The target is an AraC transcriptional regulator from Pasteurellaceae, possibly a single domain of it.

Target sequence: MIKSLDKLVQLAQVSGGINVQCHFQGEWLVQHQCQAAQAIVHIVVAGTGWLKLANETHYRPLKQGDIVLLSRSTSHQLSYHQQYNGVSLLPSIEQKGGIQIRKIHNGQGNELELFCACFHYEPQSELFSSLPDCLWLNLPNQVLQPVLSLLQLEIAQNETASQQVIDCLSTVLLIEILRRYLLQQPDDVGGVLRGIHDHRLNQLIQKILHAPEQDWSIEMMVKQSPISRAQLMRLFKQKIGQSPHAFVHKIRLQKAAQLLKHSANSVLAVALSVGFLSETHFSKAFKQLYGISPSAYRREH

Starting minibinder sequence: MSKFEQYQAERKKFSALANKAADLYMELDKLSPGGKVSGEKRQEYVDVADEVARVDKEYDRSMARLKRLEDELAEEDQ

A model of the two together, with the target as the first chain:
């Protein structure tokens, strides 16, 4: 349901957006290196090309309207030809505000024009860990073209607050990518996304995501769902990969992280609001999951 | 062992009990296709069902221990 995606996106604390526009022509090869806690999106505006993941042997074709989301920024390369063994080329770079215009002109033909986005997310969040490493889709023109037109205009004009407009439009695209992909009910999702697609767990997961601070005993979970205790325990293990209590605990801490970053609430107020009874217990549990204290988390984010 | 360390150990035990129960419930399903247990499988089914009952009881006890540890951790903040 739509509310589940809203909450998962909030917990992921996504930032960033389109920061590169690429124009490749002729014979070209470009490499991308993996970076932690990042998702990379390639949006094919025009032309054709090929993409190969570093851990695969096959190139996959790219055409106009194709979108590739690399949910953990898997290393990959882009090429004009599906069997290229030449040297990676360095593009010329022109900076327009927060956008790099990257060009490779090495002959005629083989044109590819991309928008490339880099999104940062909270690595502990359930959303991106539940996505496959690489997902491919094509957005309907009625969704993609209006956003691309606004992006192109904004990049060209580069007016005051241009990067904020670009980041907002990029977030629109990210949400539409996720929405379109999940509506197809893909079988390559894991964790919480697999649970949301299961009609027996869907409503319970939505309730937990909405209000993780509530007393989620096994009895309450059974009461709030159409399934027995035995089914609940089986389905959480089979679909989500976590016990019911472990899932709630992790969601509480993820919501706490979001509140620490996006509010001025005290550490105590955050702890109580996500269902902990004491600030000390909360701070230790938070540090165990995130590696740093709640106060340090707030300062570094 | 601090109270927090006791709590963390109990949380791991609690999660392990939930996973064990899930495995046993799946085994019961395999022993009762269509909700029926063959005569040959009857004793095996009873043995697994008895283990489920023991695991469920320990799950509930572990839940109660976690609740007590949470209360004790809240009292330490006082």
């Amino acid at each position: 349901m739509i509310k589940s995606l809203d909450k998962l996106v909030q917990l992921a604390q996504v930032s960033g957006g389109i920061n590169v526009q690429c124009h490749f022509q002729g014979e070209w090869l470009v490499q991308h290196q993996c970076q932690a806690a990042q998702a990379i999106v390639h949006i094919v505006v025009a032309g054709t090309g090929w993409l190969k993941l570093a851990n695969e042997t096959h190139y996959r074709p790219l055409k106009q309207g194709d979108i590739v989301l690399l949910s953990r920024s898997t290393s990959h390369q882009l090429s004009y030809h599906q069997q290229y063994n030449g040297v990676s080329l360095l593009p010329s770079i022109e900076q327009k505000g927060g956008i790099q215009i990257r060009k490779i002109h090495n002959g005629q033909g083989n044109e590819l024009e991309l928008f490339c986005a880099c999104f940062h997310y909270e690595p502990q969040s359930e959303l991106f860990s539940s996505l496959p490493d690489c997902l491919w889709l094509n957005l309907p023109n009625q969704v993609l073209q209006p956003v691309l037109s606004l992006l192109q205009l904004e990049i060209a004009q580069n007016e005051t607050a241009s990067q904020q407009v670009i980041d907002c439009l990029s977030t629109v695209l990210l949400i539409e990518i996720l929405r379109r992909y999940l509506l197809q009910q893909p079988d390559d999702v894991g964790g919480v996304l697999r649970g949301i697609h299961d009609h027996r767990l869907n409503q319970l997961i939505q309730k937990i995501l909405h209000a993780p601070e509530q007393d989620w005993s096994i009895e309450m979970m059974v009461k709030q769902s159409p399934i027995s205790r035995a089914q609940l325990m089986r389905l959480f293990k089979q679909k989500i990969g976590q016990s019911p209590h472990a899932f709630v605990h992790k969601i509480r801490l993820q919501k706490a992280a979001q509140l620490l970053k996006h509010s001025a609430n005290s550490v105590l107020a955050v702890a109580l609001s996500v269902g902990f009874l004491s600030e000390t217990h909360f701070s230790k549990a938070f540090k165990q999951l995130y590696g740093i204290s709640p106060s340090a988390y707030r300062r570094e984010h | 062992m601090s109270k927090f360390e006791q709590y963390q150990a109990e949380r791991k035990k609690f999660s392990a009990l939930a996973n064990k129960a899930a495995d046993l419930y799946m085994e019961l399903d395999k022993l009762s296709p269509g909700g029926k247990v063959s005569g040959e499988k009857r004793q095996e089914y009873v043995d697994v069902a008895d283990e489920v009952a023991r695991v469920d009881k320990e799950y509930d006890r572990s839940m109660a221990r976690l609740k007590r540890l949470e209360d004790e951790l809240a009292e330490e903040d006082q």

All structures and effects on binding described here are computed rather than measured, and they may be mistaken.

The first step combines R11E in the binder's first helix with D71Q in its second, and the pair is predicted to boost binding greatly. Arg11 lies against the target's His245 and His249 and hydrogen bonds to the latter, whereas Glu11 only grazes them. Binder position 71 hardly reaches the target's Leu277 as either residue. Elsewhere, the binder's Asn19 gains a hydrogen bond to the target's Lys237, and some packing shifts.

The local contacts do not explain so large a gain. One possibility is that a positive charge is unwelcome on a target surface rich in arginine, lysine and histidine, but neither change can be credited alone. Both are carried forward into the baseline, the best design so far.

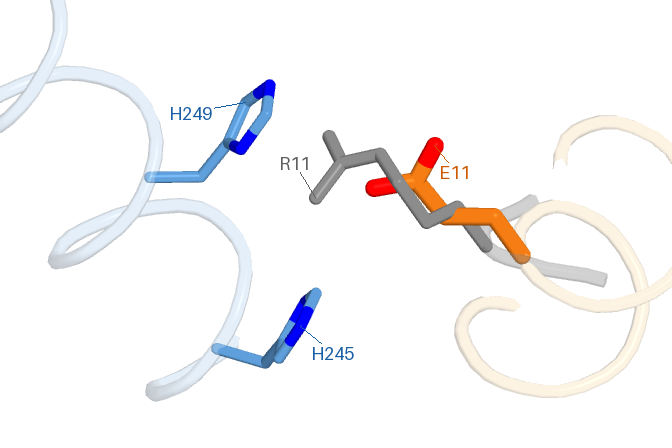
R11E beside the target's His245 and His249, with the old side chain in gray, the new one in orange and target residues in blue. Each close-up shows one of several predicted models, with close polar atoms joined by dashes; the text counts only contacts that most of the models share.

D77G, near the end of the second helix, is predicted to be strongly deleterious. In the baseline, Asp77 hydrogen bonds to the target's Ser278 and Thr280 and to the backbone of Glu279 and Thr280. This is where a target loop turns into a helix, a natural site for a carboxylate because the first backbone amides of a helix lack partners. Glycine offers no substitute, and the variant cannot be placed on the target with confidence, which suggests that Asp77 is an anchor. The baseline keeps it.

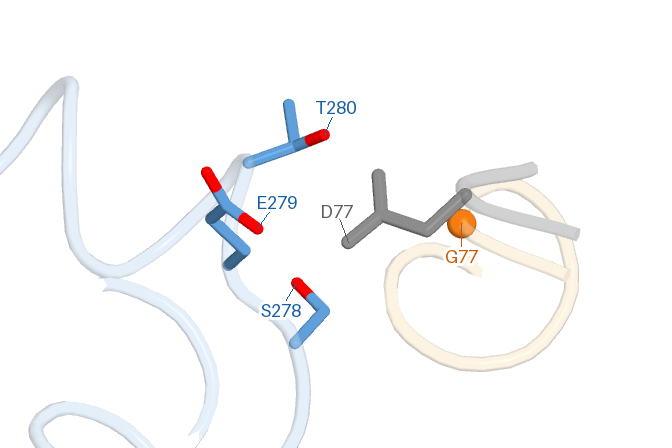
D77G with the target's Ser278, Glu279 and Thr280.

With Y7N and E11Q together in the first helix, the design comes out far behind in the prediction. The baseline's Tyr7 rests on the target's His281, while its Glu11 only skims the target's His245 and His249. The variant has no reliable bound arrangement to compare. Loss of the aromatic ring is a plausible cause, although loss of the negative charge may also contribute. Neither change is kept.

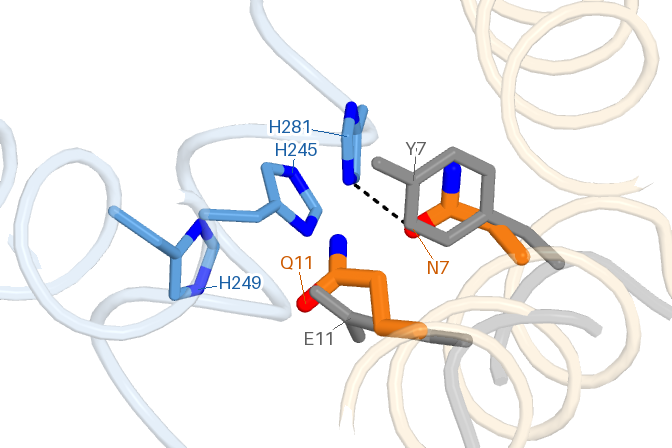
E11Q and Y7N with the target's His245, His249 and His281.

Pairing F4Y with D77S, at opposite ends of the binder sequence, is predicted to be very harmful. Phe4 sits against the target's His281 and Lys284, and tyrosine adds a hydroxyl that would need room there. Serine at binder position 77 can still form hydrogen bonds, but it is shorter than aspartate and uncharged. No dependable model of this complex emerges. Weakening the anchor could be enough to explain that, so the step says little about Tyr4 itself, and the baseline stands.

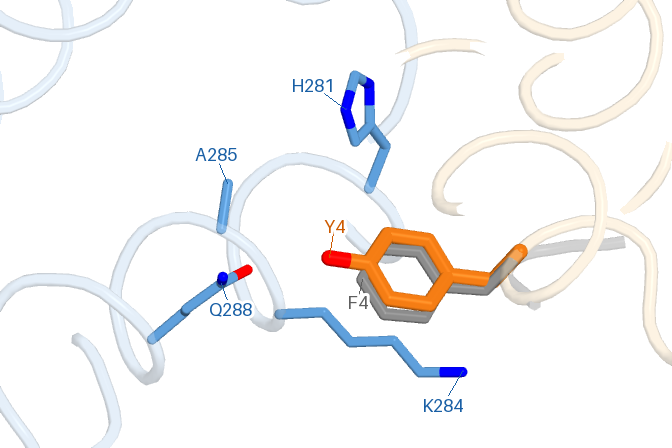
F4Y with the target's His281, Lys284, Ala285 and Gln288.

The next step, L73M in the second helix, is predicted to be beneficial. Leucine and methionine both lie against the target's His281, so the contacts alone do not account for the difference. The unbranched, flexible methionine may fit the face of the histidine ring more closely. Met73 joins the baseline.

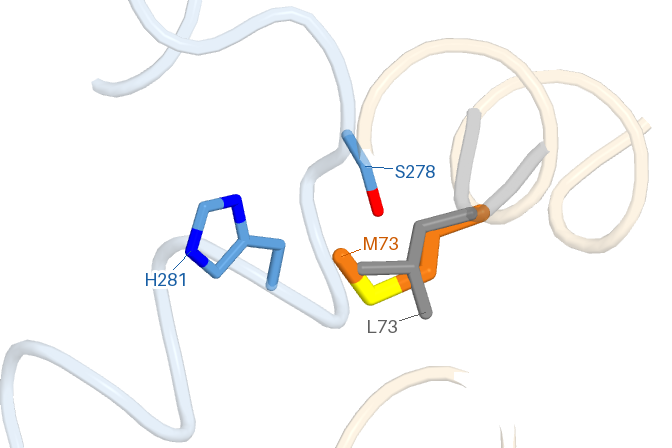
L73M with the target's Ser278 and His281.

F14L, in the first helix, comes out ahead in the prediction. Leucine keeps the contact that phenylalanine makes with the target's His245, and the binder's Glu11 now hydrogen bonds to that same histidine. A smaller side chain may give the glutamate and histidine room to meet. The gain comes even though the binder's Glu70 and Ala74 lose contact with the target's His281 and Ser278, respectively. Leu14 is carried forward.

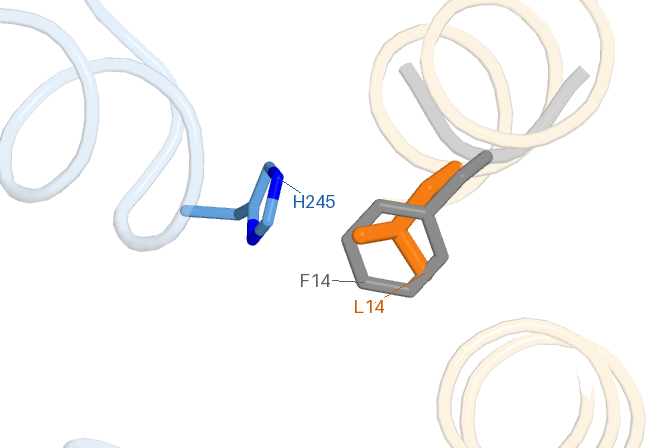
F14L with the target's His245.

Farther along the first helix, M26F is predicted to be neutral. Met26 stretches across the target's Arg234, Lys237 and Gln238, and phenylalanine covers the same patch except for the lysine. The carbon-rich stems of these polar side chains seem to accept either nonpolar partner. The baseline retains Met26.

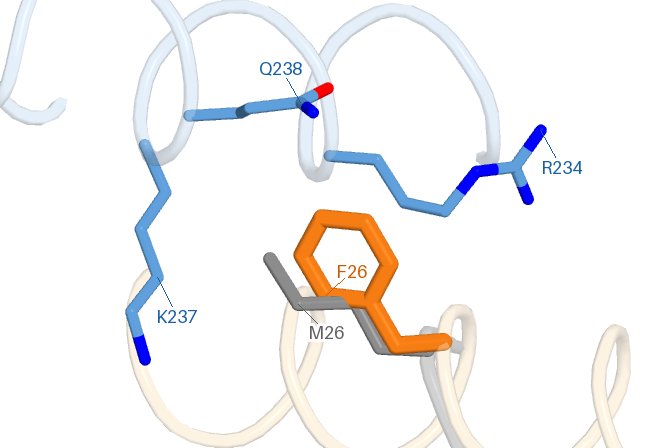
M26F with the target's Arg234, Lys237 and Gln238.

E11Y comes out level with the baseline in the prediction. Tyrosine gives up the glutamate's hydrogen bond to the target's His245 and instead lies across His245, Ala246 and His249, while the binder's Glu70 regains contact with the target's His281. Broader packing may compensate for the lost polar interaction, and a negative charge appears unnecessary here. Glu11 stays.

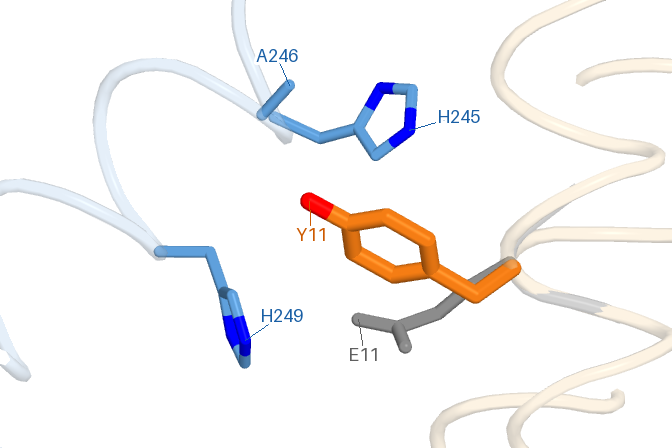
E11Y with the target's His245, Ala246 and His249.

N19W, midway along the first helix, leaves predicted binding about the same. Asn19 touches and hydrogen bonds to the target's Lys237. Tryptophan loses that bond but stays against the lysine and extends over the target's Gly241, Gln242 and Ser243, and the binder's Ser15 gains a hydrogen bond to Ser243. Covering more of this largely polar stretch seems to bring no net advantage, and the change is not adopted.

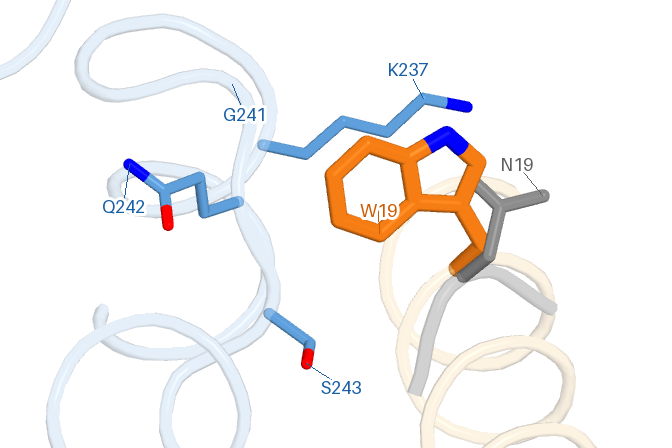
N19W with the target's Lys237, Gly241, Gln242 and Ser243.

The change E11F is predicted to be harmless, though no help. Like tyrosine, phenylalanine trades the hydrogen bond for packing against the target's His245, Ala246 and His249, so the tyrosine hydroxyl appears to matter little. With an acid and two aromatics faring alike, any part this position plays in the first step may owe more to removing arginine than to adding glutamate. The baseline is unchanged.

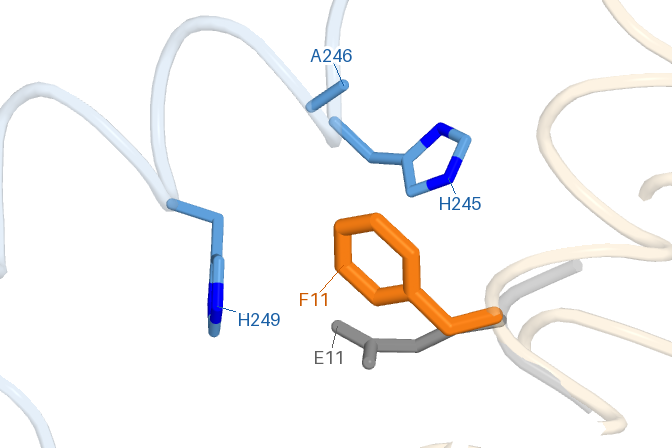
E11F with the target's His245, Ala246 and His249.

Together, Y59L and D77L in the second helix are predicted to diminish binding sharply. Tyr59 spans the target's hydrophobic Ile218 and Met233, whereas the shorter leucine reaches only Met233. Leu77 touches the target's Thr280 but makes none of the aspartate's hydrogen bonds. Among other shifts, the binder's Met63 moves from the target's His245 to Ile218, and the binder's Asn19 loses its hydrogen bond to the target's Lys237. The missing carboxylate probably matters, but its share cannot be separated from that of the missing ring. Both changes are dropped.

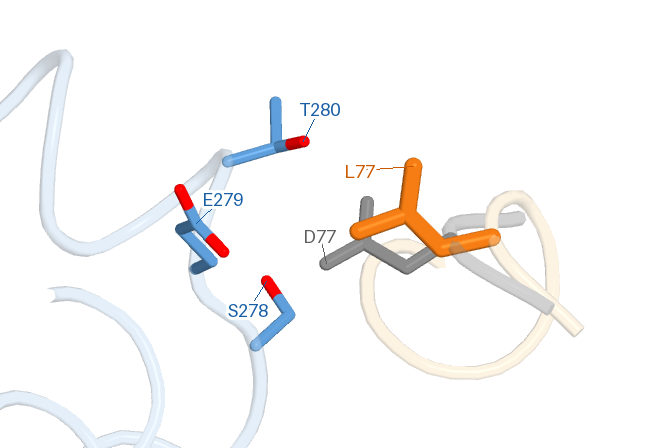
D77L with the target's Ser278, Glu279 and Thr280.

M63N, also in the second helix, is predicted to be neutral. Met63 leans on the target's His245, while asparagine finds no lasting partner. The binder's Asn19 also loses touch with the target's Lys237. In exchange, the binder's Glu11 settles against His245 and its Ser15 hydrogen bonds to the target's Ser243. The methionine contact therefore looks dispensable or easily offset, though Met63 remains in the baseline.

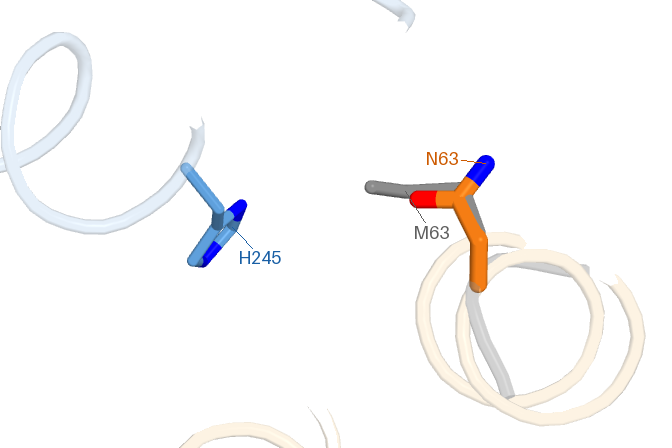
M63N with the target's His245.

A step combining Y25F in the first helix with D77A in the second comes out behind in the prediction. Tyr25 lies on the target's Ala230, Met233 and Arg234, and phenylalanine keeps all but Met233. Ala77 only brushes the target's Ser278 and Thr280, with the hydrogen bonds gone. The setback is smaller than in the other variants lacking Asp77, perhaps because alanine favors a helix without crowding the site, but the accompanying changes cloud that comparison. Neither change is carried forward.

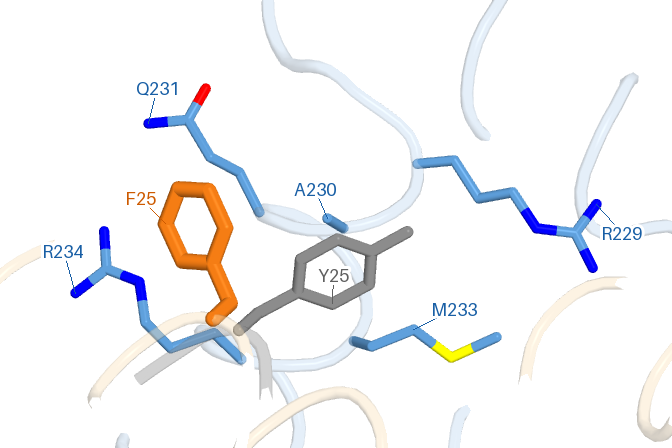
Y25F with the target's Arg229, Ala230, Gln231, Met233 and Arg234.

A18G and D60N, one in each helix, are jointly predicted to be harmful. Asp60 forms a salt bridge with the target's Arg229, which asparagine reduces to a hydrogen bond. Ala18 lightly touches the target's Met233 and Ser243, and glycine grazes only Met233. The binder's Asn19 and Met63 also lose their contacts with the target's Lys237 and His245, respectively. The lost charge pair, a helix loosened by glycine, or both could be responsible. The baseline keeps Ala18 and Asp60.

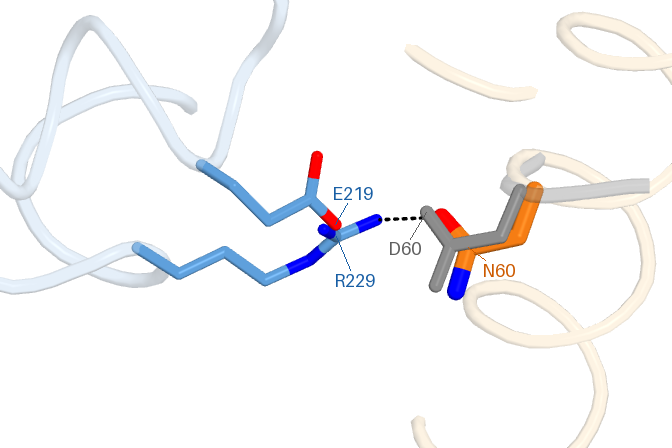
D60N with the target's Glu219 and Arg229.

Q8A, early in the first helix, is predicted to be harmless. Gln8 hydrogen bonds to the target's Gln288, and alanine makes no consistent contact. A bond between flexible polar side chains may be worth little when water can satisfy both. With no gain from the change, Gln8 stays.

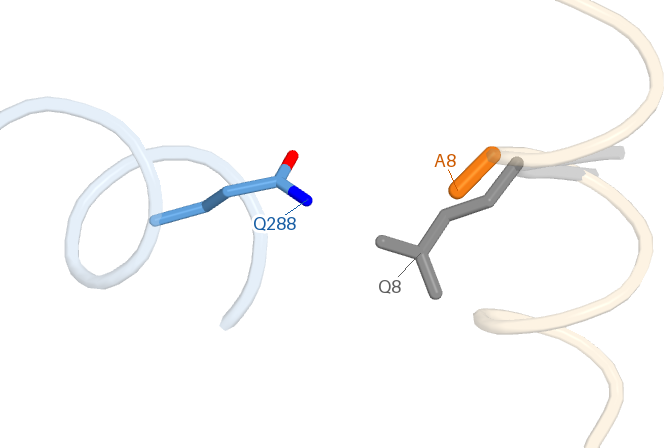
Q8A with the target's Gln288.

The best design overall carries R11E, F14L, D71Q and L73M. It comes out far ahead of the starting design in the prediction, and its interface is modelled with confidence.

Final sequence: MSKFEQYQAEEKKLSALANKAADLYMELDKLSPGGKVSGEKRQEYVDVADEVARVDKEYDRSMARLKRLEQEMAEEDQ

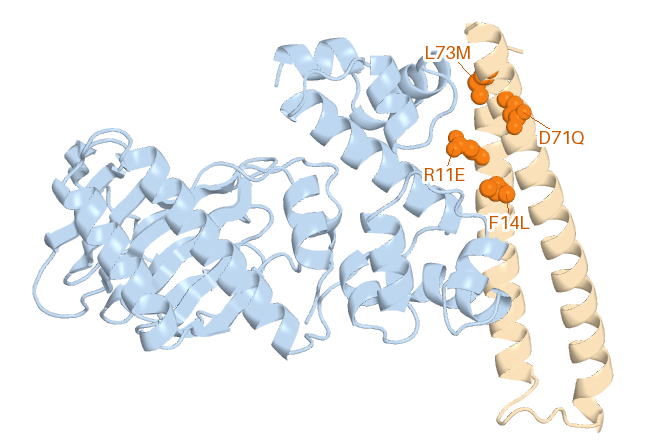
The whole final complex, with the target in pale blue, the binder in pale orange and the side chains that differ from the start as orange spheres.

Against this target, the predictions most clearly favor an aspartate at binder position 77, hydrogen bonded to the target's Ser278 to Thr280 segment. Every variant without it falls behind, although only glycine is tested alone. They also favor methionine over leucine at binder position 73, against the target's His281, and leucine over phenylalanine at binder position 14, against the target's His245. Binder position 11 accepts glutamate, tyrosine or phenylalanine. Arginine there is probably best avoided, though its removal is tested only alongside D71Q.

On the weaker evidence of paired changes, the predictions favor keeping the binder's aromatic Tyr7 against the target's His281, its aromatic Tyr59 over the target's Ile218 and Met233, and its acidic Asp60 opposite the target's Arg229, while avoiding glycine at binder position 18. The binder's Phe4 and Tyr25 also supply aromatic packing, but like Tyr59 they are varied only together with Asp77, so their own worth is uncertain. Its Asp23, Asp29 and Asp56 form modelled salt bridges with the target's Lys237, Arg234 and Arg229, respectively, and remain untested. Binder positions 8, 19, 26 and 63 tolerate the substitutions tried, and extra aromatic bulk at 11, 19 or 26 brings no predicted gain. Overall, the predictions favor acids facing the target's basic residues, moderately sized nonpolar side chains at positions 14 and 73, and an undisturbed Asp77.